# A Minibinder Against the Strands of a Polymer-Forming Cytoskeletal Protein

A cysteine marks the site considered here, on a polymer-forming cytoskeletal protein. It lies in a β-strand of the target, where it offers both a surface for packing and a backbone for hydrogen bonding to a 63-residue minibinder. Everything said here about structure and binding comes from computational prediction rather than measurement.

Target sequence: MPKNERLEEKMDTVLGAGSEIEGTISVRGGMRIDGKFKGNLNVQGTLVVGKTGNLDGEIHAKEAVIGGILKGTVRIDEKIEFQSGATFEGELVCKGLIVQEGVKFDGTCSMSKREVIHPVPEKKE

Starting binder sequence: SGPLRPHVLPLNDVVRDKRTGEVEVLPVIVPFEARSDAEVERKARRGRRKIDALFRPNYDILQ

In silico complex, binder last:
Amino acid sequence: MPKNERLEEKMDTVLGAGSEIEGTISVRGGMRIDGKFKGNLNVQGTLVVGKTGNLDGEIHAKEAVIGGILKGTVRIDEKIEFQSGATFEGELVCKGLIVQEGVKFDGTCSMSKREVIHPVPEKKE
Amino acid sequence: SGPLRPHVLPLNDVVRDKRTGEVEVLPVIVPFEARSDAEVERKARRGRRKIDALFRPNYDILQ
């Protein structure tokens, strides 16, 4: 299913701007949201929330690109990018974070590497 | 001043996890555009404050 195509595996699922859905969705590939979704979302590939998208709930994805509104509890396995104009509210767990200018945050972030030992020491060089 | 020029601010802060006491490096990137050195400094400082606030509930920022 998830294939390497020109649009990040050619998004398996698209929620259009005029749509509004509440519930639980699981997608093996990528997903693009340009409408409103509330509930539980599990995307095994890349989640893209367009500028008109509004996503509220419990979200899990491998990677994400956020151009619209994202609220709730969000866990991203790898990296997440917030594009200009995006807003985030809630709790975020990820392993990498890219924040463009003009992004509004109201929340907290934790990097998911809570291992016993982390690479830390100051390097003198 | 002149045209906007791209800049990338890597914020690889060394932090201590408040829950576990472990020290780690957070890979955060803040891209932005600026026309002057003064604007670069201003935007970088603003970006750092915003990101630090986002992480502060879970981490102590070390230097």
């Amino acid at each position: 299913m998830p294939k390497n195509e020109r649009l990040e595996e050619k998004m398996d699922t698209v929620l259009g701007a005029g749509s509004e859905i509440e519930g639980t969705i699981s997608v093996r590939g990528g997903m693009r949201i340009d409408g409103k979704f509330k509930g539980n979302l599990n995307v095994q590939g890349t989640l893209v929330v367009g500028k008109t998208g509004n996503l509220d709930g419990e979200i899990h994805a491998k990677e994400a690109v956020i151009g619209g509104i994202l609220k709730g509890t969000v866990r991203i396995d790898e990296k997440i990018e917030f594009q200009s104009g995006a807003t985030f509210e809630g709790e975020l767990v990820c392993k990498g974070l890219i924040v463009q200018e003009g992004v509004k945050f109201d929340g907290t972030c934790s990097m998911s590497k809570r291992e016993v030992i982390h690479p830390v020491p100051e390097k003198k060089e | 001043s002149g045209p906007l020029r791209p800049h990338v601010l890597p914020l690889n802060d060394v932090v201590r996890d408040k829950r576990t006491g472990e020290v780690e490096v957070l890979p955060v990137i803040v891209p932005f555009e600026a026309r002057s050195d003064a604007e670069v400094e201003r935007k970088a400082r603003r970006g750092r404050r915003k990101i630090d606030a986002l992480f502060r509930p879970n981490y102590d920022i070390l230097q």

In the starting model, the binder's fourth strand pairs with the target strand carrying Leu97 and Val99, while the binder's helix reaches across to target Cys109 and Met111. Each round makes one change to the working design, meaning the best design so far.

## The paired strand and its approach

Round 1 makes the change Ile29Ala in the binder's fourth strand, where the isoleucine backbone hydrogen-bonds with target Leu97 and Val99. Computed binding goes down, and the variant cannot be placed reliably on the target. Alanine has the same backbone groups, so the loss may reflect its weaker preference for strands or its smaller packing surface.

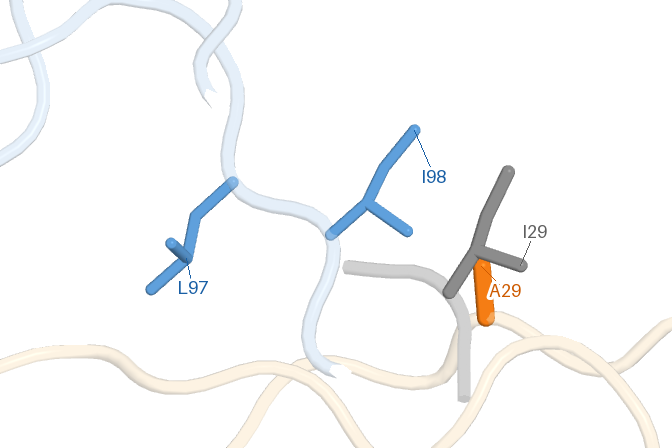
Ile29Ala beside target Leu97 and Ile98, with the old side chain in gray, the new one in orange and target residues in blue. Only one of the repeated predictions is pictured each time, with dashes for its possible hydrogen bonds; the text follows the consensus of the predictions, so the two can differ.

In round 2, Val28Leu alters the neighboring binder residue, which rests against target Leu97. Predicted binding is reduced, and no dependable arrangement of the complex emerges. Leucine is also hydrophobic, but it branches farther from the backbone and may suit this strand less well.

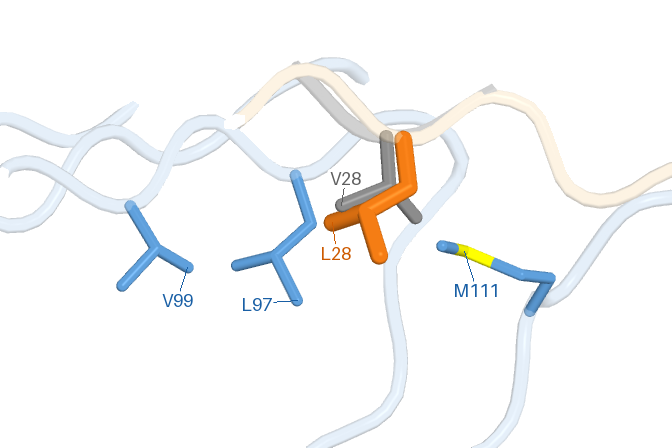
Val28Leu with target Leu97, Val99 and Met111.

Round 3 introduces Glu22His in the binder's third strand, where the glutamate only grazes target Glu115 and His118. Predicted binding is essentially unchanged. The variant's placement is uncertain, so the inference that this peripheral side chain matters little is tentative. The working design keeps Glu22.

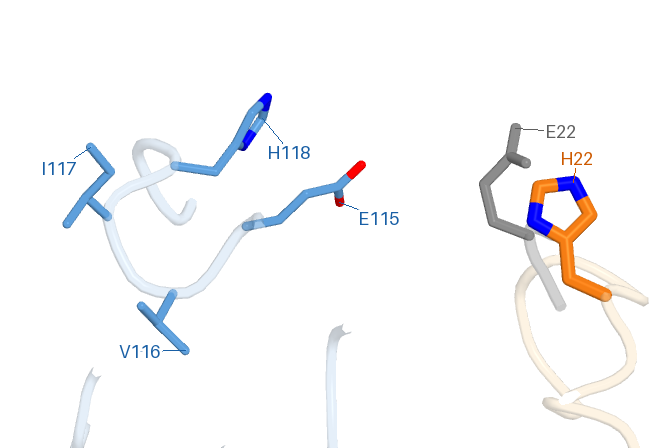
Glu22His with target Glu115, Val116, Ile117 and His118.

Pro27Met, in round 4, replaces a binder loop residue that shares a backbone hydrogen bond with target Leu97 and leans on target Met111. Computed binding stays about level. Methionine preserves the hydrogen bond but loses the Met111 contact, and binder Leu54 no longer touches target Gly107. Those packing contacts appear dispensable, and the change is not carried forward.

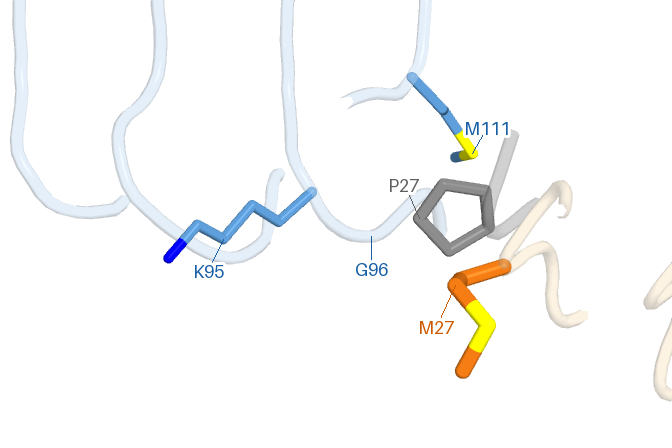
Pro27Met with target Lys95, Gly96 and Met111.

## The cysteine patch and an outlying loop

Round 5 turns to the binder's helix with Phe55Val. The phenylalanine lies against target Leu97, Cys109 and Met111. With valine, computed binding goes down, and the model settles on no clear pose. The smaller side chain probably cannot bridge the two target strands as the ring does.

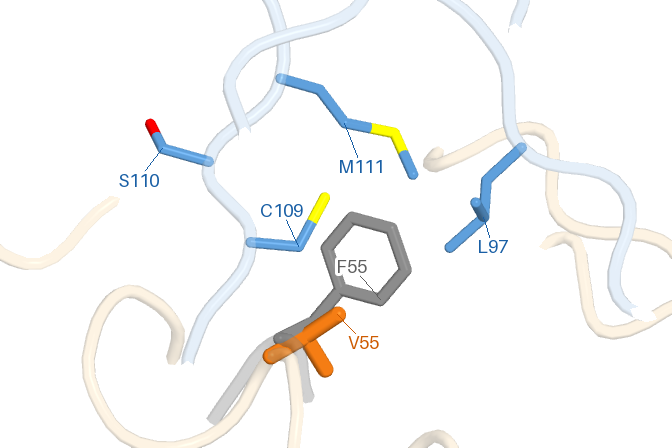
Phe55Val with target Leu97, Cys109, Ser110 and Met111.

In round 6, Tyr59Trp changes the binder's fifth strand, where tyrosine contacts target Ser110 and hydrogen-bonds to the backbone of target Met111. Predicted binding is reduced, with no trustworthy pose to inspect. Tryptophan is bulkier and lacks the hydroxyl, and either difference could disturb the fit.

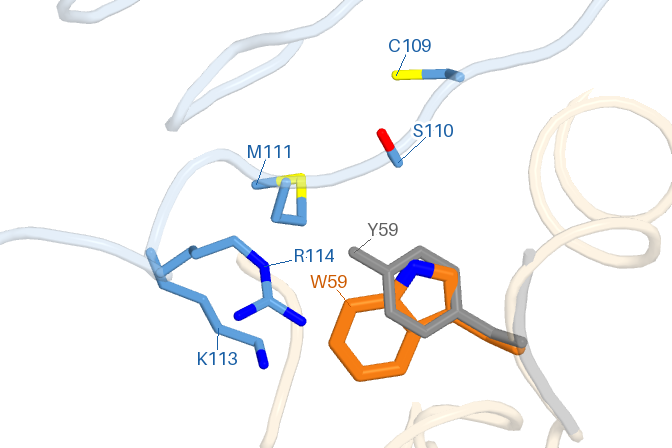
Tyr59Trp with target Cys109, Ser110, Met111, Lys113 and Arg114.

Round 7 applies Arg19Tyr to a binder loop position with no persistent target contact. Predicted binding remains much the same. Tyrosine finds no lasting partner either, which probably explains why trading a charge for a ring matters so little. Arg19 stays.

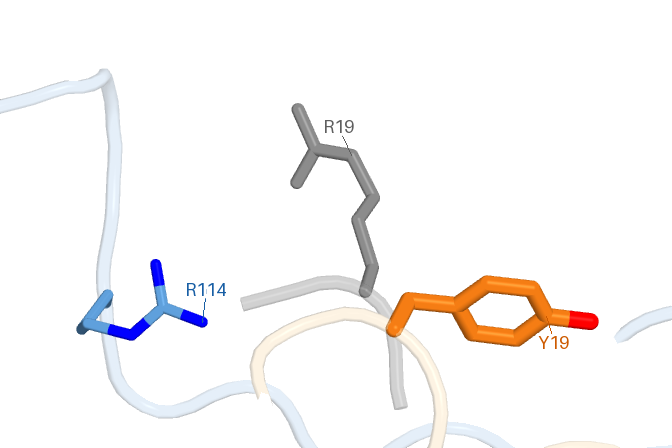
Arg19Tyr with target Arg114.

Round 8 returns to the helix with Leu54Asn. Binder Leu54 fits against target Phe105, Gly107, Thr108 and Cys109, and its backbone hydrogen-bonds to that of the cysteine. Computed binding goes down, and the binder's position becomes unreliable. A polar amide is probably a poor substitute for leucine against the nonpolar phenylalanine and cysteine.

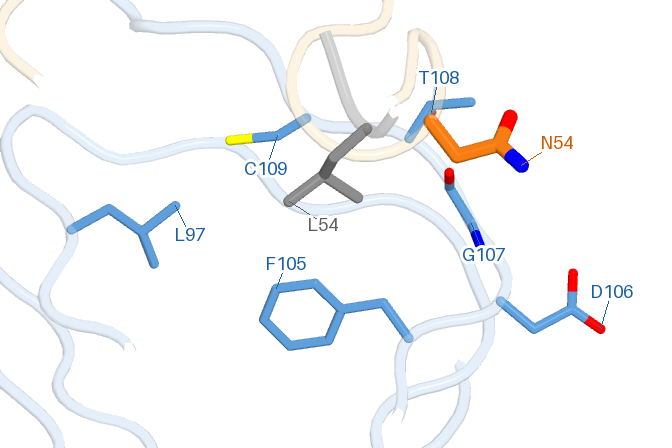
Leu54Asn overlaid on the earlier pose, with target Leu97, Phe105, Gly107, Thr108 and Cys109.

Leu54Tyr, in round 9, puts an aromatic ring where the same leucine meets target Phe105 and Cys109. Predicted binding is again reduced, and the pose is unresolved. Since both a polar amide and a large, hydroxyl-bearing ring fare worse, the patch seems to prefer a nonpolar side chain of moderate size.

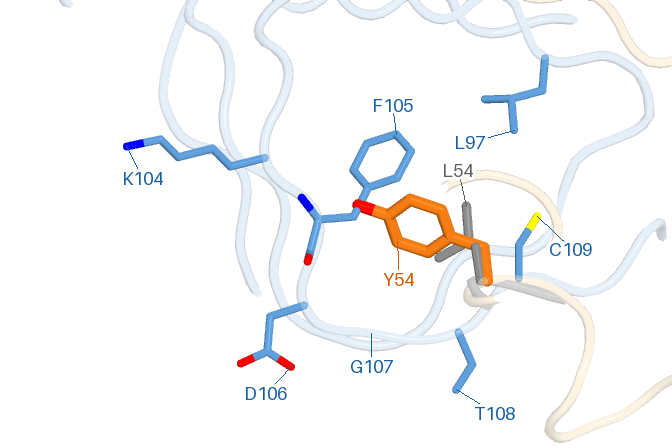
Leu54Tyr overlaid on the earlier pose, with target Leu97 and Lys104 through Cys109.

## Around target Glu101, and the binder's second strand

Round 10 makes Phe32Lys in the binder's fourth strand, where phenylalanine rests on target Glu101. Computed binding goes down. Although lysine could in principle pair with the glutamate, there is no credible pose to show it. The flat ring may provide packing that a flexible chain cannot, and binder Lys43 already supplies a salt bridge to that glutamate.

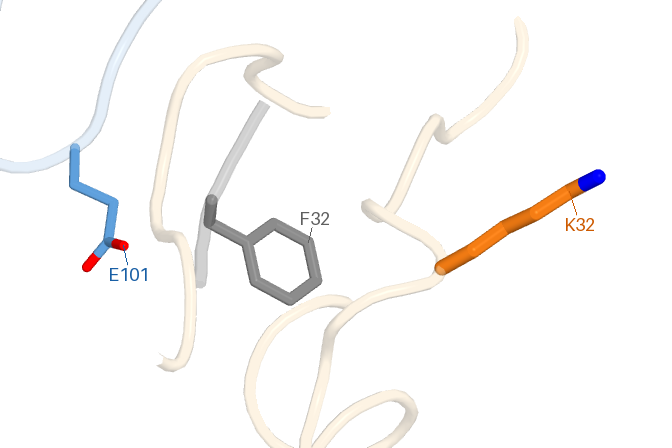
Phe32Lys overlaid on the earlier pose, with target Glu101.

In round 11, Asp17Pro affects a residue of the binder's second strand that has no stable contact with the target. Predicted binding is reduced, and the complex is poorly defined. Proline restricts the backbone and lacks an amide hydrogen, so it may disrupt the binder's own sheet.

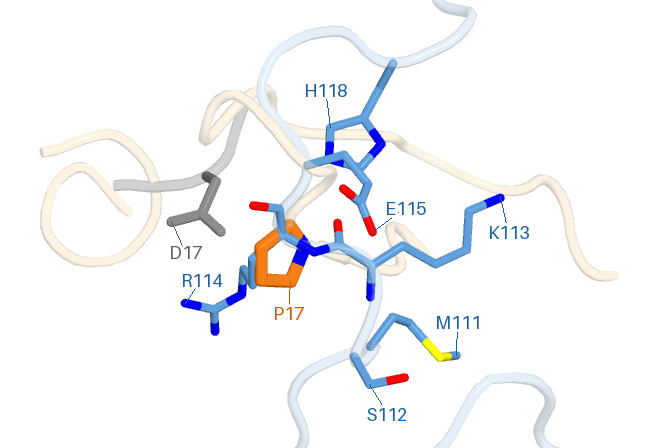
Asp17Pro overlaid on the earlier pose, with target Met111 through Glu115 and His118.

Round 12 brings Pro31Val to the binder's fourth strand, where proline sits against target Ile98 and Gln100. Computed binding goes up sharply. Val31 keeps the Gln100 contact and forms backbone hydrogen bonds with target Val99 and Glu101. Binder Ile29 takes over the packing against target Ile98, while binder Leu54 loses touch with target Gly107. The likely reason for the gain is that valine supplies the missing amide hydrogen and favors an extended backbone, letting the strands pair over a longer stretch. Pro31Val enters the working design.

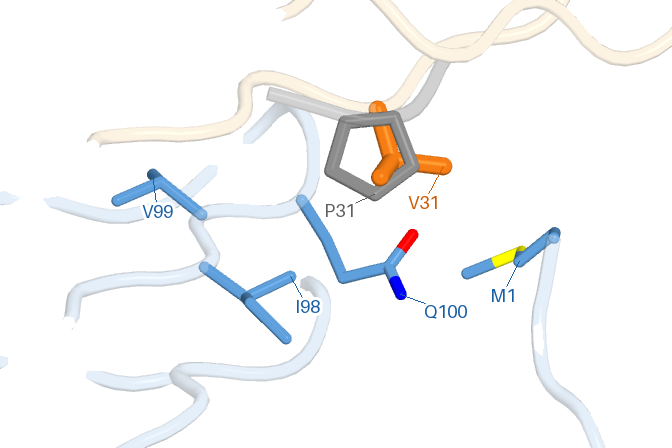
Pro31Val with the old binder overlaid on the new pose, beside target Met1, Ile98, Val99 and Gln100.

Glu33Asp, in round 13, shortens a binder residue whose backbone hydrogen-bonds to target Glu101. Predicted binding is about unchanged. The bond survives, presumably because it does not depend on the side chain, although the aspartate's negative charge now lies close to that of Glu101. The working design retains Glu33.

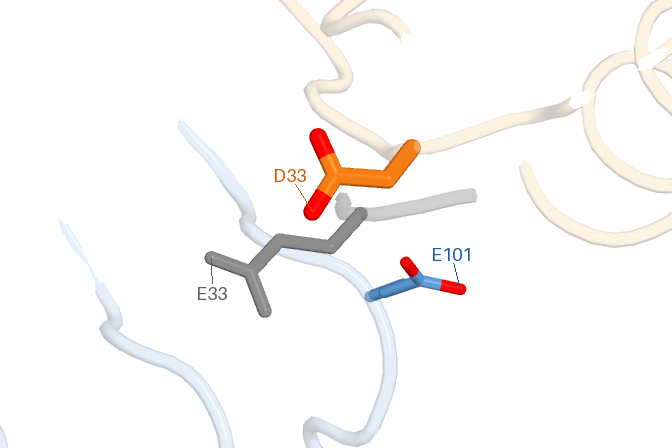
Glu33Asp with target Glu101.

## From the periphery to target Leu97

Round 14 makes Thr20Ile in a binder loop, where threonine has no consistent target contact. Computed binding goes down steeply, and the variant has no convincing pose. The contacts do not explain this, though the loop's shape may depend on a small polar residue.

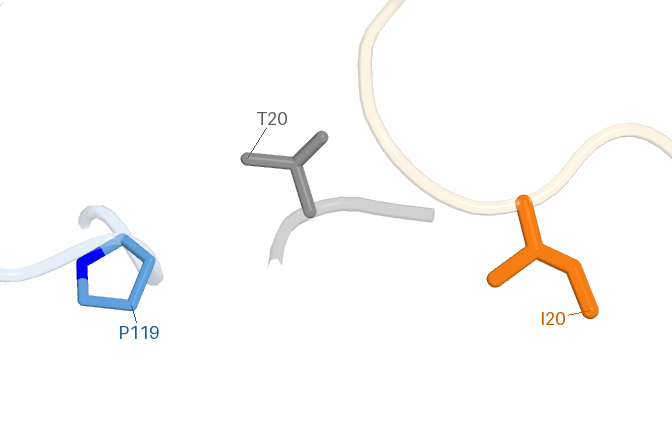
Thr20Ile overlaid on the earlier pose, with target Pro119.

Round 15 makes Asp13Leu in the binder's second strand, where aspartate likewise has no consistent target contact. Predicted binding is greatly improved. Leucine does not engage the target steadily either, so the contacts offer no explanation. Aspartate is a poor strand former, and its replacement may stabilize the binder's fold. Asp13Leu joins Pro31Val in the working design.

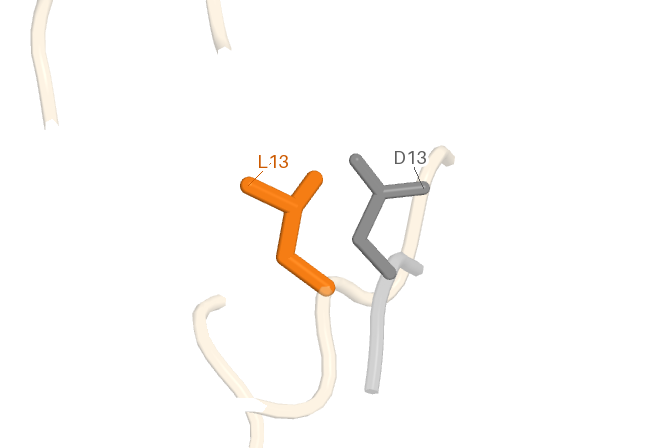
Asp13Leu, with no target residue near enough to be drawn.

In round 16, Val28Ile enlarges the binder valine that lies against target Leu97. Predicted binding is practically unchanged. Isoleucine keeps that contact and also reaches target Met111, without evident benefit, so Val28 stays. Tolerance of isoleucine but not leucine suggests a preference for β-branching, although the two changes are made in different working designs.

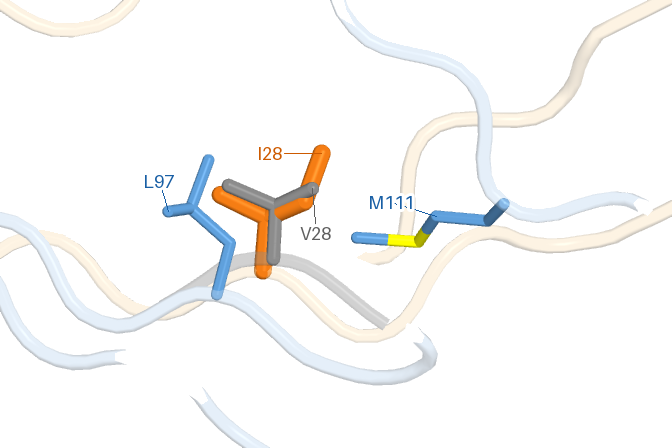
Val28Ile with target Leu97 and Met111.

## The interface as a whole

The best design carries Asp13Leu and Pro31Val. Its predicted binding is much improved over the start, and its interface is modelled with confidence.

Final binder sequence: SGPLRPHVLPLNLVVRDKRTGEVEVLPVIVVFEARSDAEVERKARRGRRKIDALFRPNYDILQ

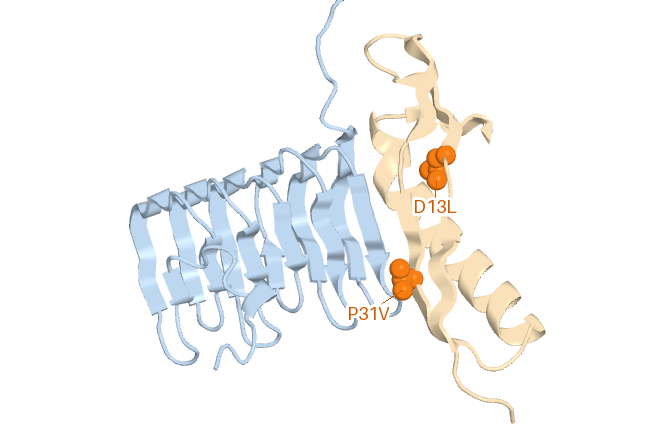
The whole final complex, with the target in pale blue, the binder in pale orange and the side chains from Asp13Leu and Pro31Val as orange spheres.

The predictions favor a binder whose backbone pairs with the target from Leu97 to Glu101, through binder positions 27, 29 and 31. β-branched hydrophobic residues suit positions 28, 29 and 31, whereas leucine at 28, alanine at 29 and proline at 31 fare worse. Around target Glu101, the favored design keeps phenylalanine rather than lysine at binder position 32 and draws its salt bridge from Lys43.

At the cysteine patch, the models prefer a medium-sized aliphatic residue at binder position 54, the reach of phenylalanine at 55, and tyrosine over tryptophan at 59. Away from the interface, they favor leucine over aspartate at binder position 13, and they disfavor proline at 17 and especially isoleucine at 20, perhaps because these positions shape the fold that presents the strand and helix to the target.